# Editing a minibinder against putative OmpA/MotB

The target was a putative OmpA/MotB protein from Betaproteobacteria.

Target sequence: MEPAPAPAPAPAPAPAPAPVPAPVPVSEKVTYSADAFFQFNKAVLQPAGKQSLDDLADKIKAVNLETVISTGYTDSFGSVAYNQKLSLRRAEAVKAYLVSKGIPADKIYIEGKGKTDFRVDPKSCKGTFKKQIECQAPNRRAVVEIVGSRTVTK

Starting binder, 68 residues: GFIEFEVNGYRIYMEPIEEDLFDEEEYEQNSSEIVEDEEGYKPVSIKFVRIGNQVYQVFIFRRKKKKQ

Predicted structure:
């Protein structure tokens, strides 16, 4: 008499698929910049400069702000010492405006670089004195640089 | 705006400035950054001038002789 064979074991269930890892948030550095231009011997923001700074302020509010640098510049007319003071005034005007838009004052650094880093070479400006003032309009500026970060999911 | 006039072959431009931009130790400014006016004036000097309670930055040009 032969013994009856044992039933075959049931196949093991297929393993469940591994869970998909959750996305990991990472910080991504962002930078922005804007220019504000000024009239001859003035440090008063013009409407176009205010518009550029409004747009910049909106971008700042969408990021984790780390720093703002406001750097003033001048045209070539006058002394180094005079233009150092004027450029600092221009950088200060930008800071004051950004603070009025809600940007923390302690994250805004200012400097004046006077008659340096010309966008237009002063020696290329010809004509009458008033035409030379008009020609150098791009040199009369403050440059604003923003460094921050935002969290993205990768 | 500029106050501008001519006297004795000089053309003068004056503009009021804020007093704290004025440095009494830098009475006369370098004019080398002003290119000659191709229409007949050359730069002479840039000065600060106080009139009453107002400080002015003054730009001084001399008329060049015209060719006949």

The structures and binding effects described here, however plausible, were all computed rather than measured.

## E15F

The starting design served as the first reference. Its E15, on strand 2, lay against the target's N41. With phenylalanine there, predicted affinity rose. The ring met the target's F40 and F129, while binder F2 left those residues and I133 for K130. An aromatic side chain probably suited this nonpolar patch better than a carboxylate, which is costly to remove from water. This mutant became the reference.

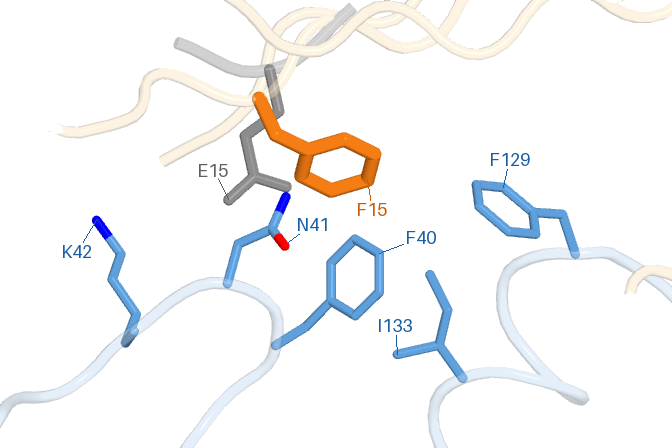
E15F beside target F40, N41, F129 and I133, with the old side chain gray, the new one orange and target residues blue. Each close-up shows one of several predicted models, with close polar atoms joined by dashes; the text goes by what most predictions agree on, which may be fewer bonds.

## E4R/I34V/F48E/F59L

These edits touched four strands. Binder E4 had formed a salt bridge with target K130, I34 had grazed target F77, F48 had rested on target Y82, and F59 had contacted target F40, F77 and F129. The mutant scored below the reference.

R4 had no steady partner, and L59 kept only target F129. New hydrogen bonds, from the V34 backbone to target S76 and from E48 to target S79, apparently could not repay the lost ion pair and aromatic packing, though no single edit could be blamed.

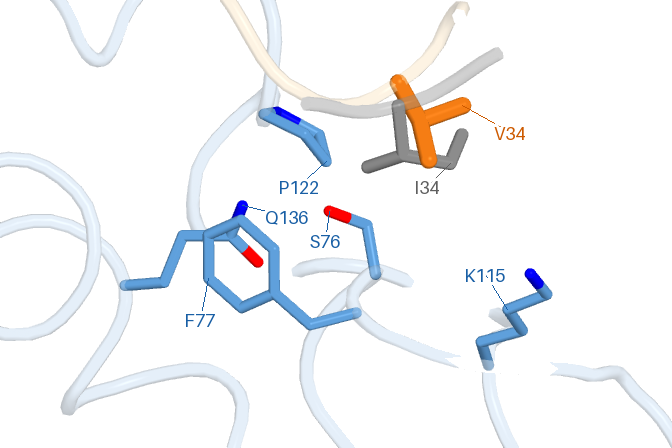
I34V with target S76, F77, K115 and P122.

## F2W/E4L/E39A/F61S

Binder F2, in the N-terminal loop, and E4 had both contacted target K130. E39 on strand 4 had brushed target T128, and F61 on strand 5 had leaned on target F129. This combination was predicted to bind more weakly. W2 still reached target K130, but the other new side chains made no lasting contact. Losing the salt bridge or the F61 ring may have been responsible.

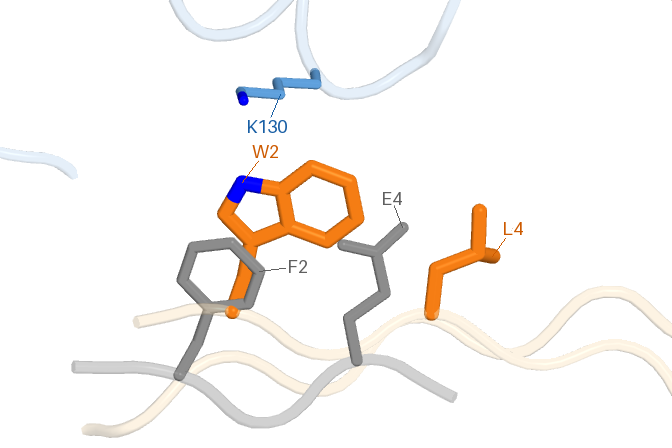
F2W and E4L with target K130.

## E18Q/L21E/F48Y/F59W

In the binder loop after strand 2, E18 had paired with target R89, and L21 had nestled against Y82, K85 and L86 on a target helix. Binder F48 had touched target Y82, and F59 target F40, F77 and F129. Predicted affinity fell.

W59 kept the same partners, but Y48 only skimmed target Y82, Q18 lost the salt bridge, and E21 left the helix to pair with target K42. A looser hold on that helix was a plausible cause.

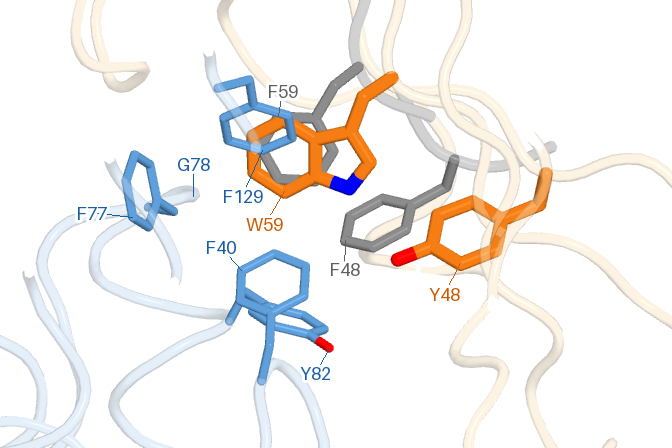
F59W and F48Y among target F40, F77, Y82 and F129.

## D23E

Binder D23, in the same loop, had formed a salt bridge with target K85. Lengthening it by one methylene left predicted affinity about the same. E23 kept the bridge and also lay along the lysine, which suggested that either acid could do the job. The edit was not kept.

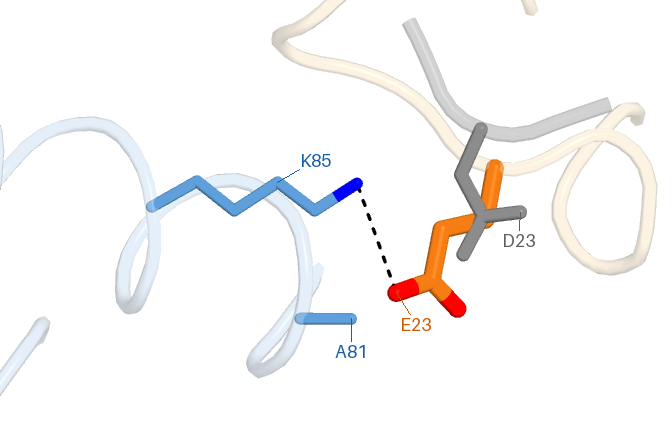
D23E with target A81 and K85.

## I46V

On binder strand 4, I46 had made only glancing contact with target G78. The valine mutant scored about level with the reference, which stayed unchanged. V46 touched the glycine just as lightly, so the missing methyl group probably contributed little.

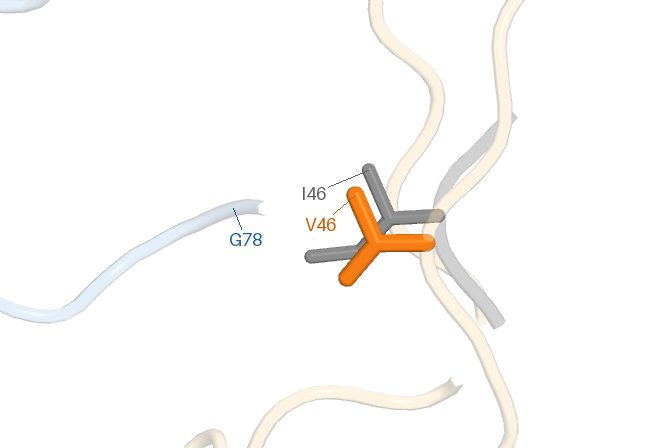
I46V near target G78.

## I17M

Binder I17, just past strand 2, had rested against target Y82. The methionine version was expected to be a weaker binder. M17 still reached the tyrosine, but the neighbouring salt bridge from binder E18 to target R89 disappeared. A flexible, unbranched side chain may have supported the loop less well.

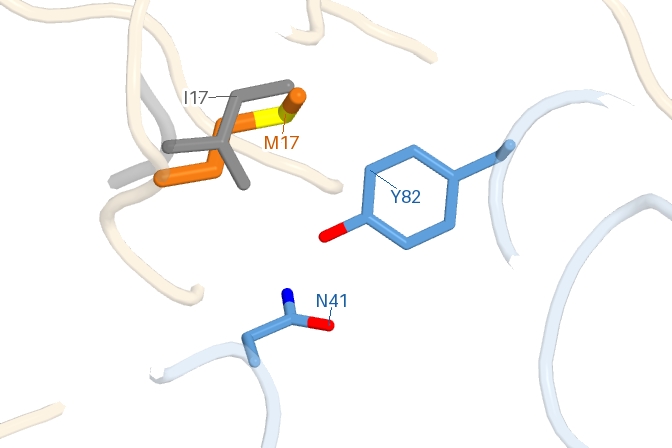
I17M with target N41 and Y82.

## L21Y

Tyrosine replaced the binder leucine that had contacted target Y82, K85 and L86. By the model, this mutant was less likely to bind. Y21 kept target Y82 and gained packing and a hydrogen bond with R89, but gave up K85 and L86. The larger, flat ring seemed to fit that spot on the helix less well than leucine.

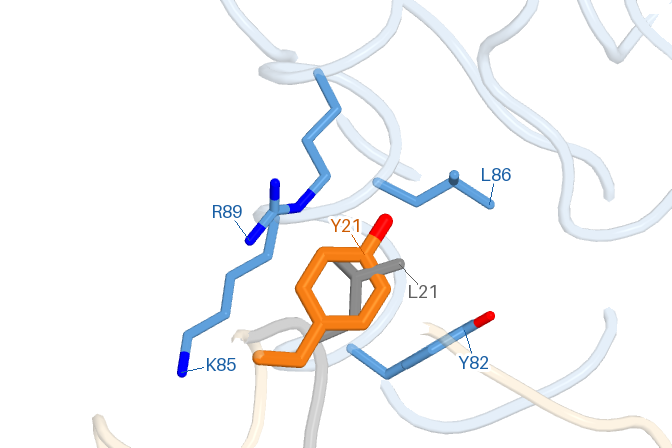
L21Y with target Y82, K85, L86 and R89.

## G40V

Binder G40, on strand 4, had no persistent contact with the target. With valine in its place, the binder was predicted to bind far more tightly.

V40 made no steady contact either, but the binder shifted on the target. Binder Y27 gained target S79, I34 gained target F129, and the E33 backbone hydrogen-bonded to target Q132, while some contacts, including the E4 salt bridge, were lost. Valine favors β-strands much more than glycine does, so it may have acted by firming up the sheet. E15F/G40V became the reference.

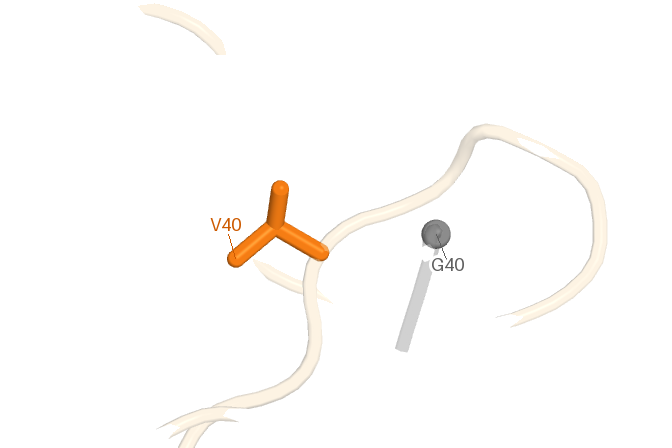
G40V, with no target residue close enough to be drawn.

## F15L/D20E/E33R/F59L

Binder F15 had been touching target F40, F129 and I133, and F59 target F40, F77, G78 and F129. In the binder's loops, D20 had paired with target R89 and the E33 backbone had bonded to target Q132. The mutant scored far below the reference.

It could not be placed reliably on the target, leaving no contacts to interpret. Removing both rings from the aromatic patch was a likely cost, but could not be separated from the loop edits.

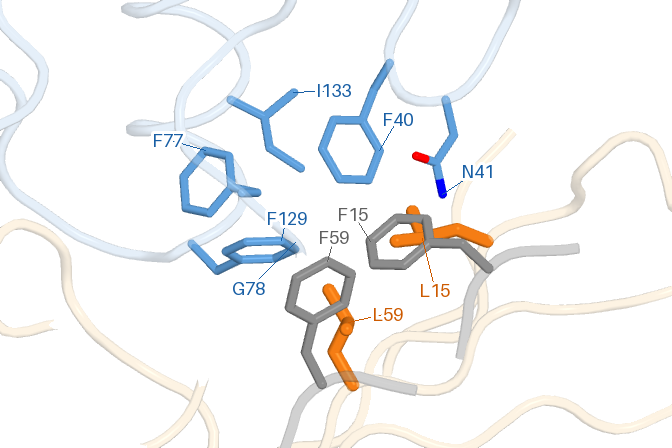
F15L and F59L with target F40, F77, F129 and I133.

## I17Y

This edit put a bulky ring where binder I17 had met target Y82. Predicted affinity fell steeply, and no trustworthy arrangement of the complex emerged. Tyrosine may have been too large for the position, though there were no contacts to confirm that.

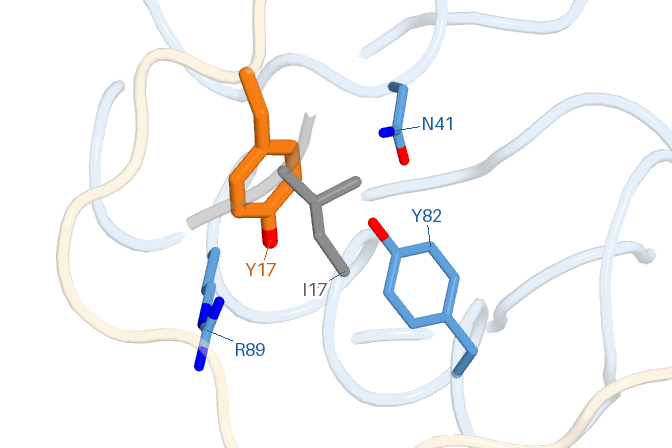
I17Y with target N41, Y82 and R89.

## D23E/Q29E/S32Y/I46V

In the reference, binder loop residues D23 and Q29 had no steady partners, S32 had grazed target P122, K123 and Q132, and I46 had sat against target G78. The mutant was expected to be a stronger binder.

E23 lay against target Y82 and K85, forming a salt bridge with the lysine, and Y32 met target F77. E29 brushed target S76 to G78, and V46 lost its contact. Binder L21 regained target L86, the F22 backbone bonded to target K85, and I17 moved from target Y82 to N41.

Fuller coverage of the target's helix and F77 probably helped. D23E and I46V had each been neutral alone, but on an earlier reference, so the credit stayed with the group. All four edits were carried forward.

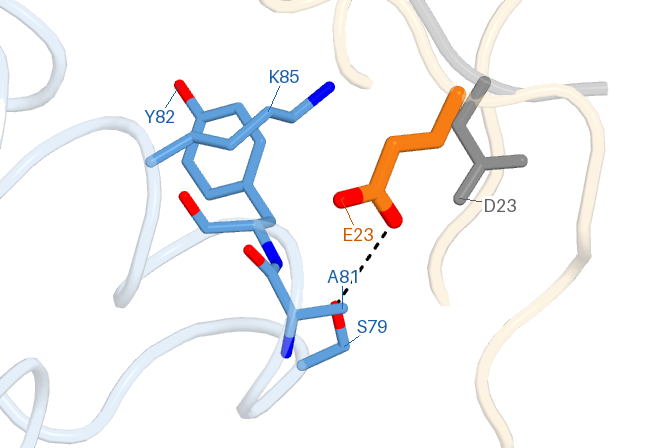
D23E with target S79, A81, Y82 and K85.

## L21S

Binder L21 had again been lodged against target Y82, K85 and L86. The serine mutant was predicted to bind more weakly. S21 held no steady contact, and the binder's nearby D20 salt bridge and F22 backbone hydrogen bond also vanished. Taken with the tyrosine result, this suggested that a medium-sized aliphatic side chain anchored the loop on the helix.

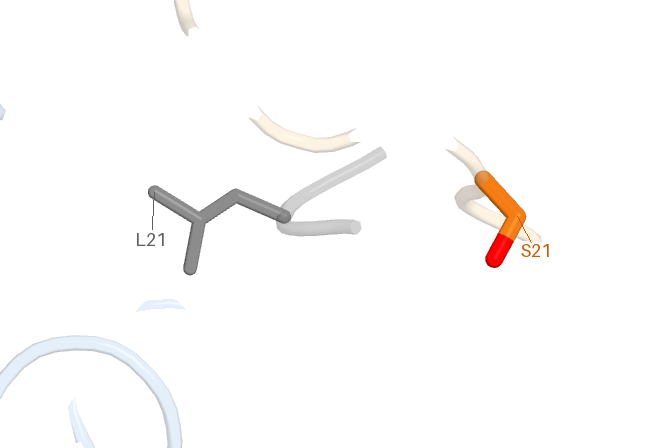
L21S, with the old binder laid onto the new pose and no target residue near enough to be drawn.

## F48E

Binder F48, on strand 4, had pressed against target Y82. With glutamate there as the only edit, the mutant was far less likely to bind, by the model. E48 merely skimmed target S79 and Y82. A charge was probably a poor substitute for a ring beside the tyrosine, and may also have hurt the earlier combination containing this edit.

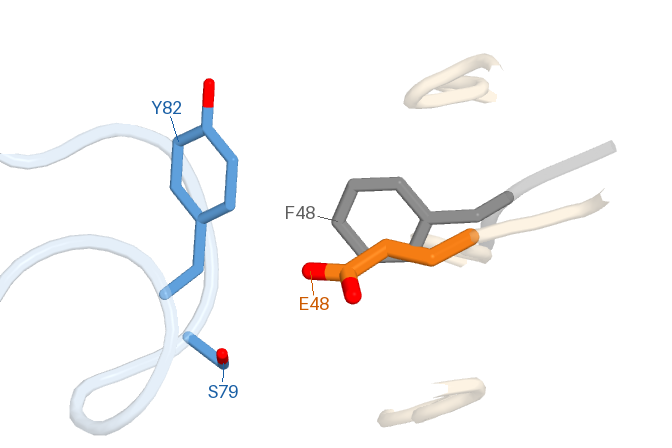
F48E with target S79 and Y82.

## P16V

Binder P16, on strand 2, had made no regular contact with the target. Predicted affinity fell sharply with valine. V16 lightly touched target K42, and the binder shifted, losing hydrogen bonds to target K85, K115 and Q132. Proline's restricted backbone may have been setting the path of the following loop.

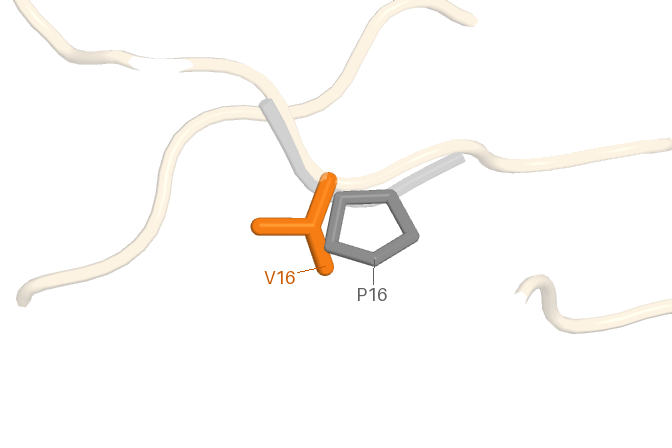
P16V, with no target residue within drawing range.

## I17V

This edit trimmed a methyl group from binder I17, which had been resting on target N41. The mutant scored below the reference. V17 only just reached target N41 and Y82, and the binder's F22 hydrogen bond and E23 packing with target K85 were lost. Since methionine and tyrosine had also fared worse, both the size and shape of isoleucine seemed to matter.

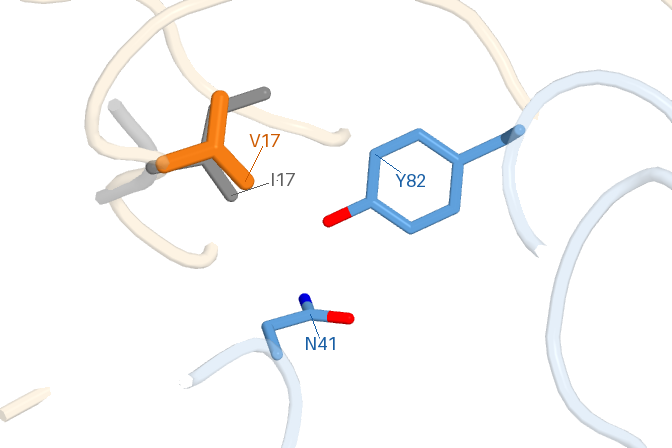
I17V with target N41 and Y82.

## E15F/D23E/Q29E/S32Y/G40V/I46V

The best design carried these six edits and was predicted to bind far more tightly than the starting one, with a confidently modelled interface.

Final binder: GFIEFEVNGYRIYMFPIEEDLFEEEEYEENSYEIVEDEEVYKPVSVKFVRIGNQVYQVFIFRRKKKKQ

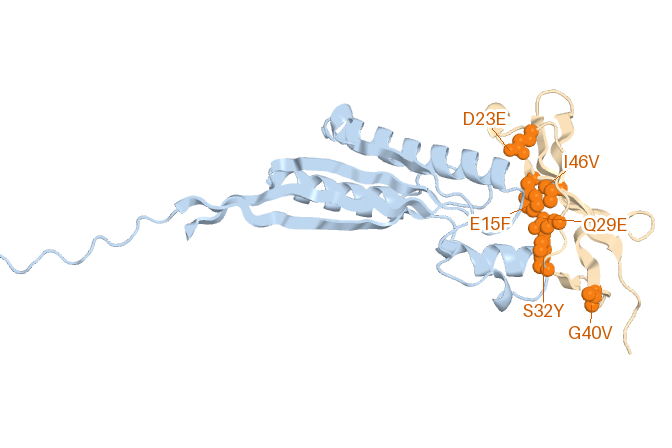
The final complex, with the target pale blue, the binder pale orange and side chains that differ from the start as orange spheres.

The predictions favored aromatic side chains against the target's F40, F77 and F129. Binder F15 and F59 covered this patch, flanked by Y13, Y32 and F61, although only F15 was tested alone. Along the target's helix, they favored leucine at binder position 21 and phenylalanine at 48, both against target Y82, with acids at 20 and 23 facing target R89 and K85. They also favored isoleucine at 17, and proline at 16 and valine at 40, the latter two probably for shaping the binder itself.

The changes to avoid, by these predictions, were putting small or charged side chains in place of the nonpolar anchors, resizing binder I17 or L21, and removing P16. A new hydrogen bond or salt bridge did not rescue mutants that gave up packing at those anchors.